Designing a minibinder for a coil-containing protein

The target is a coil-containing protein from unclassified Caudoviricetes, possibly one domain of it.

Target sequence: MSKVIYADCYDPDNRYVIYEDTPHEVVRNTYKWVNYKDKSGKLLPSPVQVLLKDLDKSHLETLCYFTLKGFPESVNKFMVDEWNYRIDMEI

Starting binder: SLSYEDGKRLMEMVMKFQGVSKKDQKKVDKIVDDFYKIPDPSENEIRDFILSLAKIVGMSPLQLAYSFGFI

The predicted pose of the binder on its target:
Amino acid sequence: MSKVIYADCYDPDNRYVIYEDTPHEVVRNTYKWVNYKDKSGKLLPSPVQVLLKDLDKSHLETLCYFTLKGFPESVNKFMVDEWNYRIDMEI
Amino acid sequence: SLSYEDGKRLMEMVMKFQGVSKKDQKKVDKIVDDFYKIPDPSENEIRDFILSLAKIVGMSPLQLAYSFGFI
Repeated sequence: MSKVIYADCYDPDNRYVIYEDTPHEVVRNTYKWVNYKDKSGKLLPSPVQVLLKDLDKSHLETLCYFTLKGFPESVNKFMVDEWNYRIDMEI
Repeated sequence: SLSYEDGKRLMEMVMKFQGVSKKDQKKVDKIVDDFYKIPDPSENEIRDFILSLAKIVGMSPLQLAYSFGFI
């Protein structure tokens, strides 16, 4: 039985889980990042969800290089895997 | 990073979206108030702030750190 490594808690109408062995092609089409700010850094009136595959390059780059100690979590893996996926697929 | 006013507003949105209990909302408010009293918080103080909030609201620490503007 595959281990759950992420369970969505943001959207009660579209809950999902990601397993340890979920292929990244599936992860990038499933995981949703939640934006609380617009591109200028201003707080939005309500949060907006974005699929992992749709994160812009500079945003993804920042998330990949996040260095706060003591935060080992599956979301870090998703960001690195998406970065590597884009390199491998030349996108 | 966010001002005190914007940090409070961010956590109000997070707590509404996550459905945080009234008791836990009071804990969040205290954590935010105490953090913004630190004039130049260290990396450890920022980390403890983020981890404490993330645990209470059930949110990814990466998500929260980015939203506050620490990364």

All structures and binding outcomes here are computer predictions, not measurements.

1. Each mutant is made from the template, the best design so far. Binder Ser60, in a loop, hydrogen-bonds to target Tyr10 and Glu73, while Leu62 in helix 4 rests on target Trp33 and Leu63. Is S60N with L62A predicted to bind at least as well as the template?

Result: No, it falls short. Asn60 loses the bond to target Glu73, and Ala62 reaches only target Phe66. Alanine probably leaves hydrophobic space unfilled, though either replacement could be responsible.

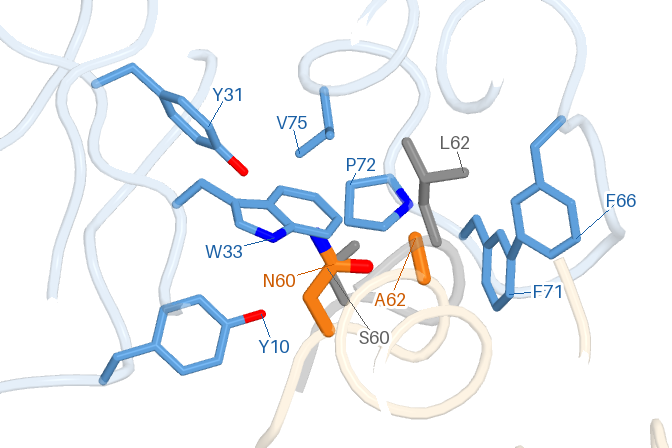
L62A and S60N near target Tyr10, Trp33 and Phe66, with old side chains gray, new ones orange and target residues blue. The close-ups each come from a single predicted structure, whose polar contacts are dashed; some don't hold up in repeat predictions, and the text doesn't count them.

2. Next to binder Leu62, Gln63 lies against target Trp33 and Val34 and bonds to the Val34 backbone. Should L62M with Q63H bind worse than the template?

Result: Yes, worse in the prediction. Met62 trades target Trp33 for Val75 and Asn76, while His63 adds a bond to target Tyr10. The contacts do not explain the decline.

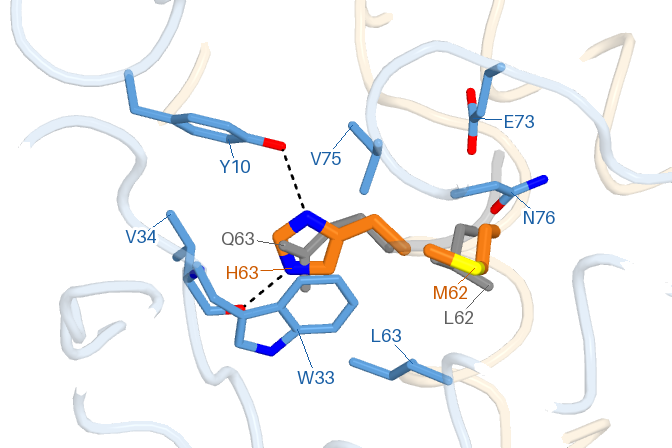
L62M and Q63H with target Tyr10, Trp33, Val34 and Val75.

3. Binder Arg9 in helix 1 touches target Leu43 and bonds to the Leu44 backbone. The binder's last residue, Ile71, meets target Phe66. Does R9V with I71P make a stronger, weaker or unchanged binder?

Result: A weaker one, as modelled. Val9 keeps target Leu43 but has no side-chain hydrogen-bond donor, and Pro71 only grazes target Phe66. Either loss may matter.

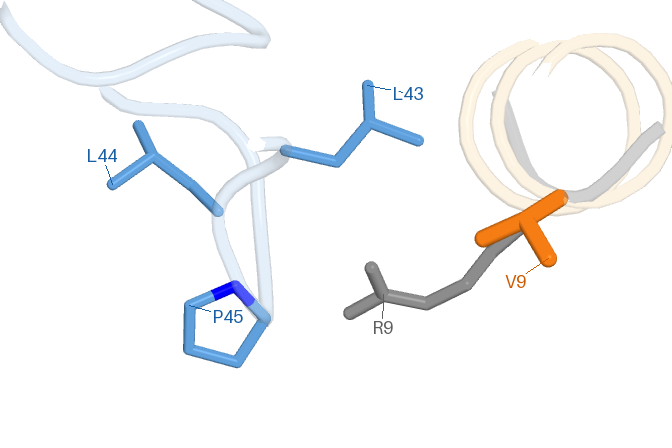
R9V beside target Leu43, Leu44 and Pro45.

4. Binder Arg47 in helix 3 leans on target Phe71. Tyr66 in helix 4 sits among target Trp33, His59, Thr62 and Leu63. Does R47H with Y66H leave binding better or worse?

Result: Predicted binding is worse. His47 scarcely reaches target Phe71, and His66 loses target Thr62. The shorter side chains probably cover these surfaces less fully.

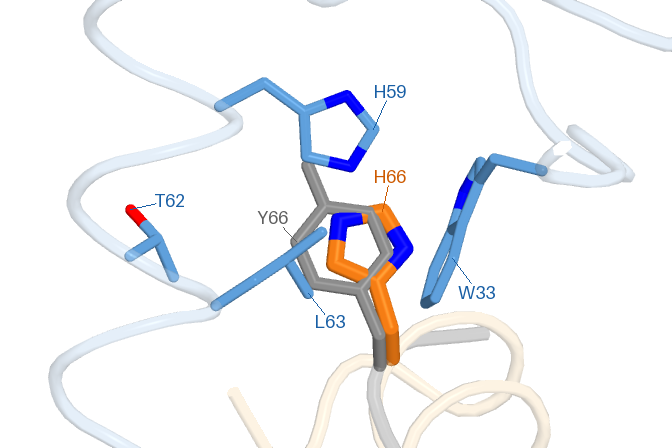
Y66H among target Trp33, His59, Thr62 and Leu63.

5. Binder Gln63 contacts target Trp33 and Val34. Is complex formation favored or disfavored by Q63N alone?

Result: Favored, by prediction, and this mutant becomes the template. Asn63 retains target Trp33 and the Val34 backbone bond. Binder Phe17 now reaches target Val34, though Tyr66 loses its bond to target His59. The shorter amide may make the same backbone bond with a snugger fit.

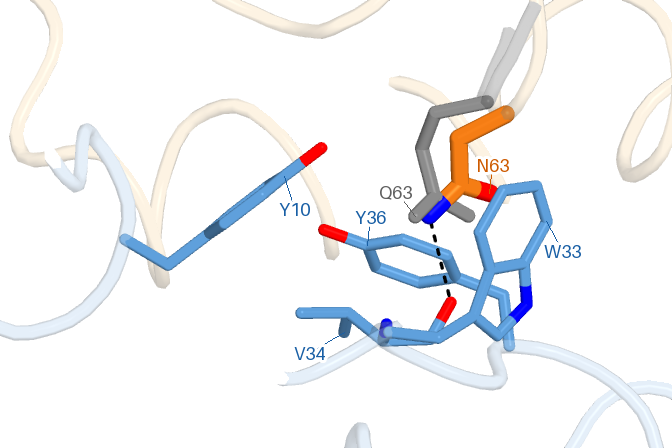
Q63N with target Tyr10, Trp33, Val34 and Tyr36.

6. Binder Leu10 in helix 1 touches target Tyr36 and Leu43, while loop residue Gly69 brushes target Lys37. What would you expect from L10V with G69A?

Result: Much weaker predicted binding. Val10 loses target Tyr36, and Ala69 remains marginal. Valine may be too short, or alanine may strain a loop that needs glycine's flexibility.

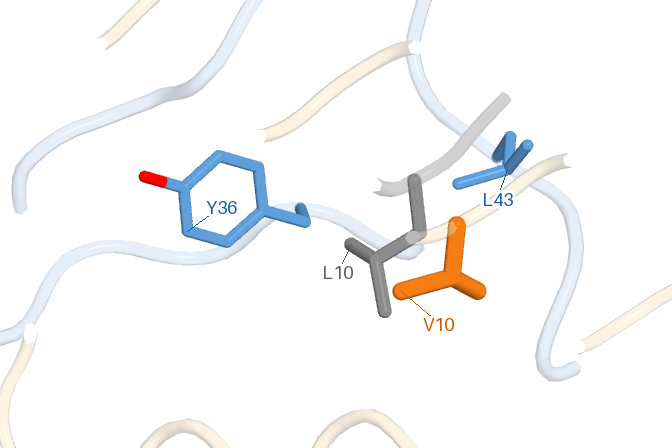
L10V beside target Tyr36 and Leu43.

7. In this template, binder Glu43 in helix 3 has no lasting target contact, and Ser60 only skims target Val75. Does E43D with S60D at least equal the template?

Result: Yes, it is predicted to roughly match it, and the template stays. Asp43 grazes target Leu68, and the Asp60 backbone bonds to target Tyr10. Neither old side chain appears to have had much to lose.

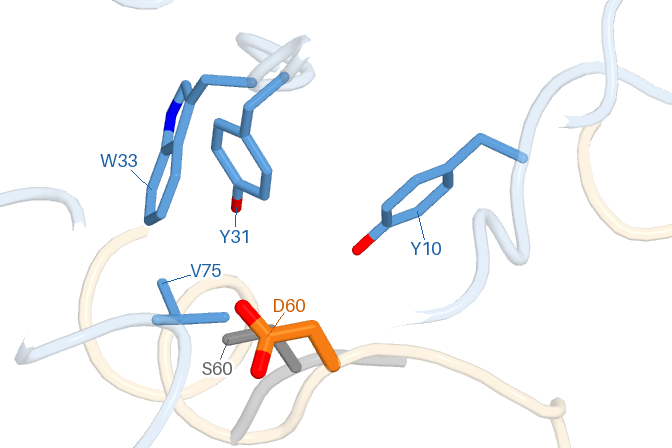
S60D near target Tyr10, Tyr31, Trp33 and Val75.

8. Binder Asp6 in helix 1 rests against target Leu43. Should D6M bind worse than the template?

Result: No, it is computed to bind about the same and is not adopted. Met6 touches the same leucine, so extra hydrophobicity seems to earn little here.

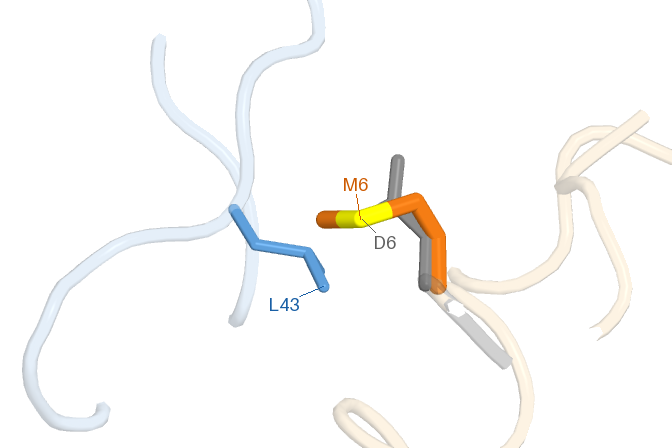
D6M beside target Leu43.

9. Binder Asn63 and Tyr66 both touch target Trp33, and Tyr66 extends to target His59, Thr62 and Leu63. Is N63W with Y66S stronger, weaker or unchanged?

Result: Far weaker in the model, with no reliable placement on the target. Tryptophan may crowd a site suited to a small amide, while serine removes a broad aromatic surface.

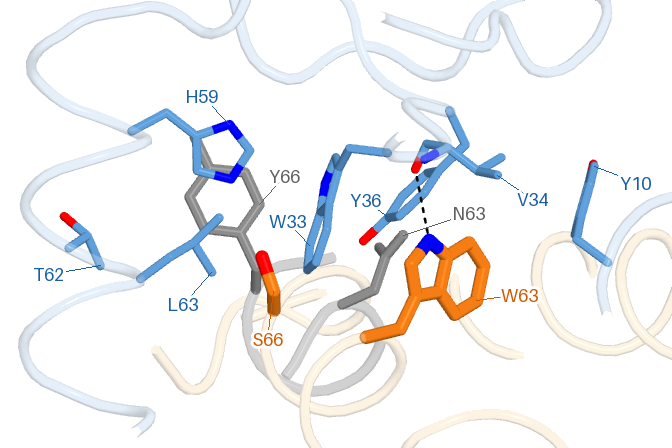
N63W and Y66S with target Trp33, Val34, His59 and Leu63.

10. Binder Phe17 in helix 1 covers target Tyr10, Val34, Pro47 and Gln49, and Asn63 bonds to the target's Val34 backbone. Is binding better or worse with F17E and N63H?

Result: It is expected to be worse. Glu17 gives up those partners for packing and a hydrogen bond with target Tyr36, while His63 gains target Tyr10. A charge may suit this largely nonpolar patch poorly, but His63 also appeared in the weaker mutant 2.

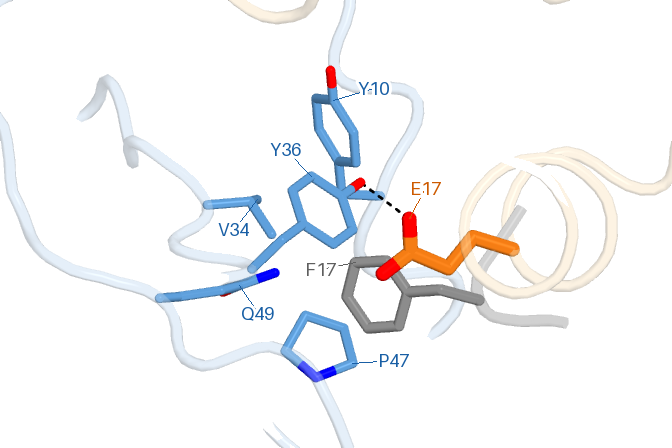
F17E with target Tyr10, Val34, Tyr36 and Pro47.

11. Binder Leu62 now contacts target Trp33, Leu63 and Phe66, alongside binder Tyr66 in its pocket. Do L62T and Y66Q favor or disfavor the complex?

Result: They disfavor the modelled complex. Thr62 bonds to target Glu73, but both new residues retain only target Trp33 for packing. Hydrogen bonds apparently cannot repay the lost hydrophobic contact.

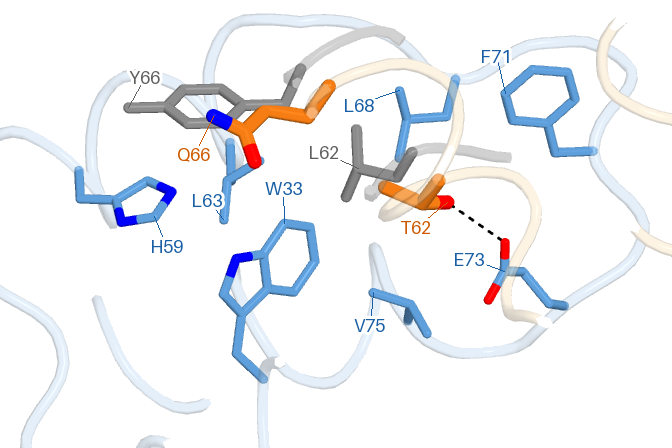
L62T and Y66Q near target Trp33, His59, Leu63 and Glu73.

12. Binder Phe17 spans the patch around target Tyr10 and Pro47, and Ala65 in helix 4 touches target Phe66. What might F17H with A65L do to binding?

Result: Probably strengthen it, according to the model, so both replacements enter the template. His17 keeps only target Pro47, and Leu65 meets target Phe71. Leucine against an aromatic ring could outweigh the shrinkage at 17, but neither replacement is tested alone.

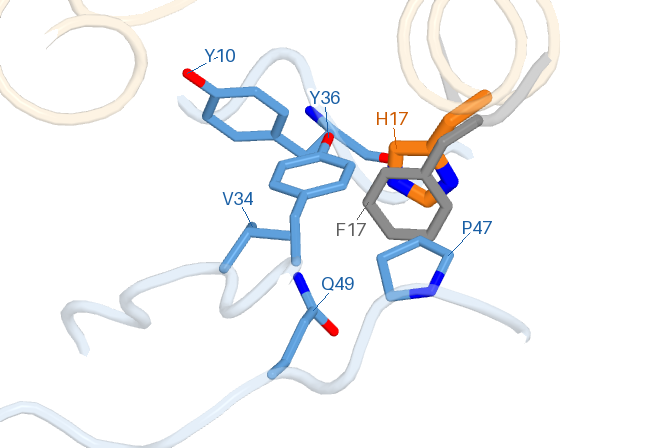
F17H with target Tyr10, Val34, Pro47 and Gln49.

13. Binder Gly58, in the loop before helix 4, hardly reaches target Cys9 and Tyr10. Ile71 lies on target Thr62 and Phe66. Does G58V with I71P at least equal the template?

Result: Yes, it is predicted to surpass it and becomes the template. Val58 settles against target Cys9, and the Pro71 backbone bonds to target Lys69. Binder Glu43 gains a salt bridge to that lysine, Arg47 bonds to its backbone, and Ser60 bonds to target Glu73. These additions may explain the gain, but proline is not helpful in every setting, since the weaker mutant 3 also carried it.

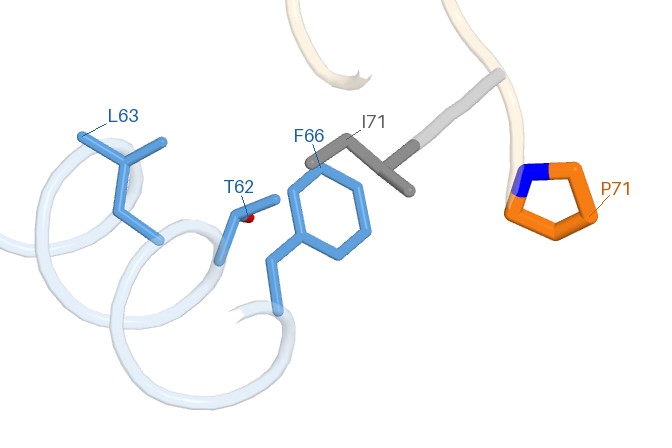
I71P near target Thr62, Leu63 and Phe66.

14. Binder Leu62 now nestles among target Phe66, Thr67, Val75 and Asn76, and Tyr66 touches target Trp33, His59, Thr62, Leu63 and Phe66. Should L62D with Y66L bind worse?

Result: Yes, far worse by prediction, with no dependable bound arrangement. Burying a charge near target Glu73 is probably costly, and leucine may not fill the tyrosine's space.

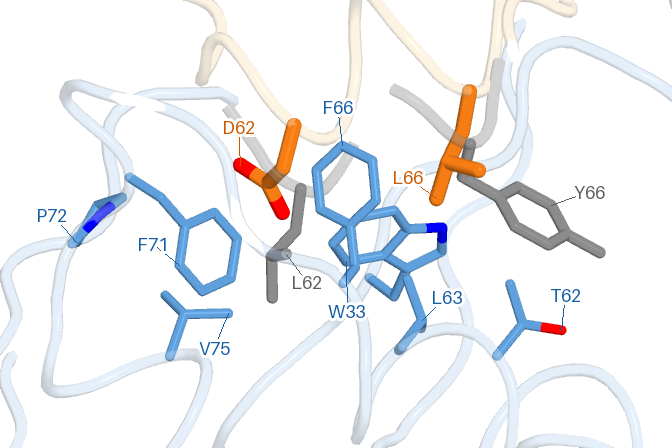
L62D and Y66L with target Trp33, Leu63, Phe66 and Val75.

15. Binder Leu10 sits against target Tyr36 and Leu43, and Asn63 against target Trp33. Does L10F with N63Y give a stronger, weaker or unchanged binder?

Result: A much weaker one in the calculation, which cannot place it with confidence. Either ring may be too bulky. Crowding at 63 would agree with the histidine and tryptophan mutants.

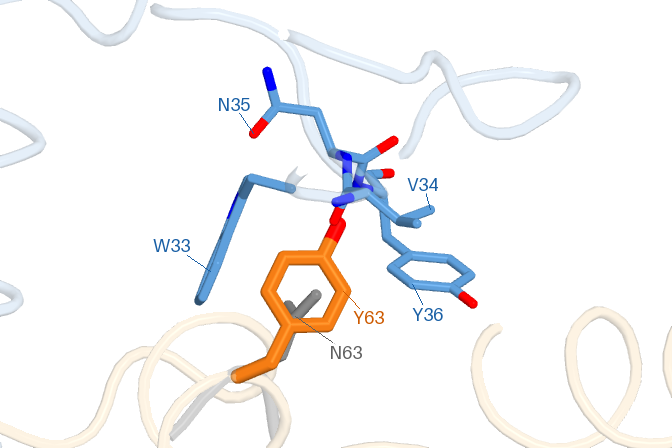
N63Y laid onto the template's pose, beside target Trp33, Val34, Asn35 and Tyr36.

16. Binder Ser67 in helix 4 bonds through its backbone to target Lys37. Does S67E leave binding better or worse?

Result: Worse, as computed. Glu67 keeps that bond, lies against target Tyr36 and adds bonds to the Tyr36 and Lys37 backbone. The contacts do not account for the loss, though stripping water from a carboxylate may cost more than they return.

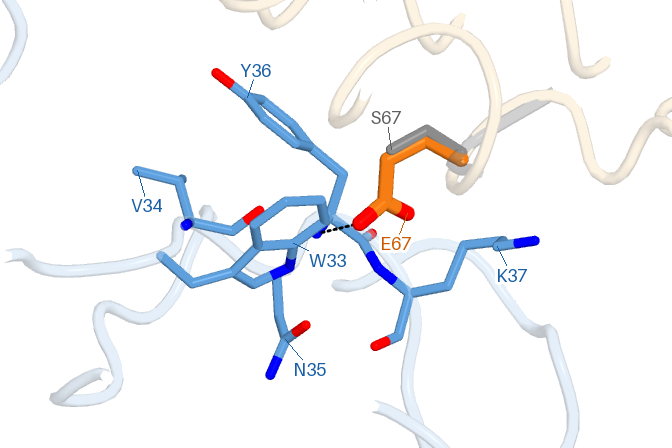
S67E near target Asn35, Tyr36 and Lys37.

17. Binder Pro61, at the start of helix 4, rests on target Phe71 and Glu73. Does P61E favor or disfavor the complex?

Result: The prediction is that it disfavors it. Glu61 keeps target Phe71 but brings a negative charge close to target Glu73. Binder Ser60 loses its bond to that glutamate, and Glu43 loses its salt bridge. Repulsion and the loss of proline's rigidity are plausible causes.

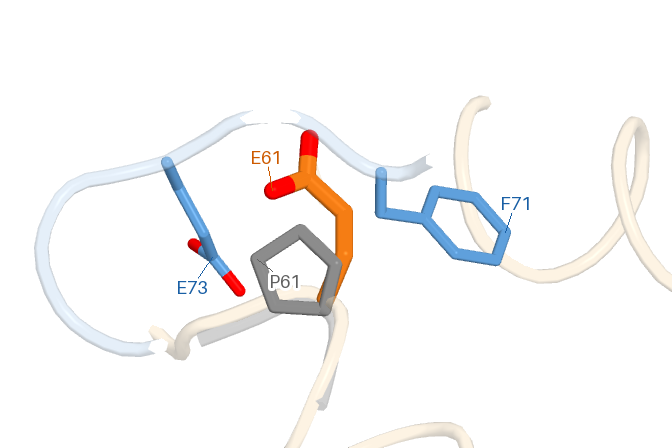
P61E beside target Phe71 and Glu73.

The best design is mutant 13, carrying F17H, G58V, Q63N, A65L and I71P. It is predicted to bind far better than the starting binder, with a confidently modelled interface.

Final binder: SLSYEDGKRLMEMVMKHQGVSKKDQKKVDKIVDDFYKIPDPSENEIRDFILSLAKIVVMSPLNLLYSFGFP

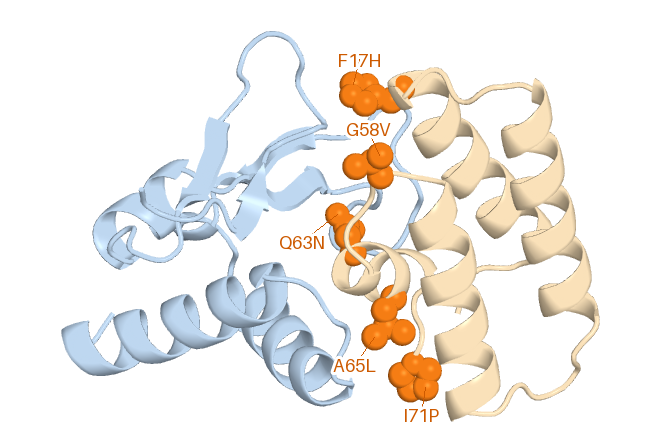
The final complex, with the target pale blue, the binder pale orange and side chains that differ from the start as orange spheres.

The predictions favor an interface centered on the binder's helix 4. Leu62 supplies hydrophobic packing near target Phe66 and Val75, and Tyr66 a large aromatic ring between target Trp33 and Leu63. Position 63 suits a short amide that bonds to the target's Val34 backbone. Proline is preferred to glutamate at 61, and serine to glutamate at 67.

Around this center, the favored design sets binder Leu10 against target Tyr36 and Leu43, Arg47 against target Phe71, and Glu43 opposite target Lys69. His17 with Leu65, and Val58 with Pro71, are supported only as pairs.

The predictions argue against rings at binder position 63, shrinking 62 or 66, and acidic side chains at 61, 62 or 67, although the evidence at 62, 66 and for rings at 63 comes from double replacements. Extra hydrogen bonds alone are no assurance of better predicted binding.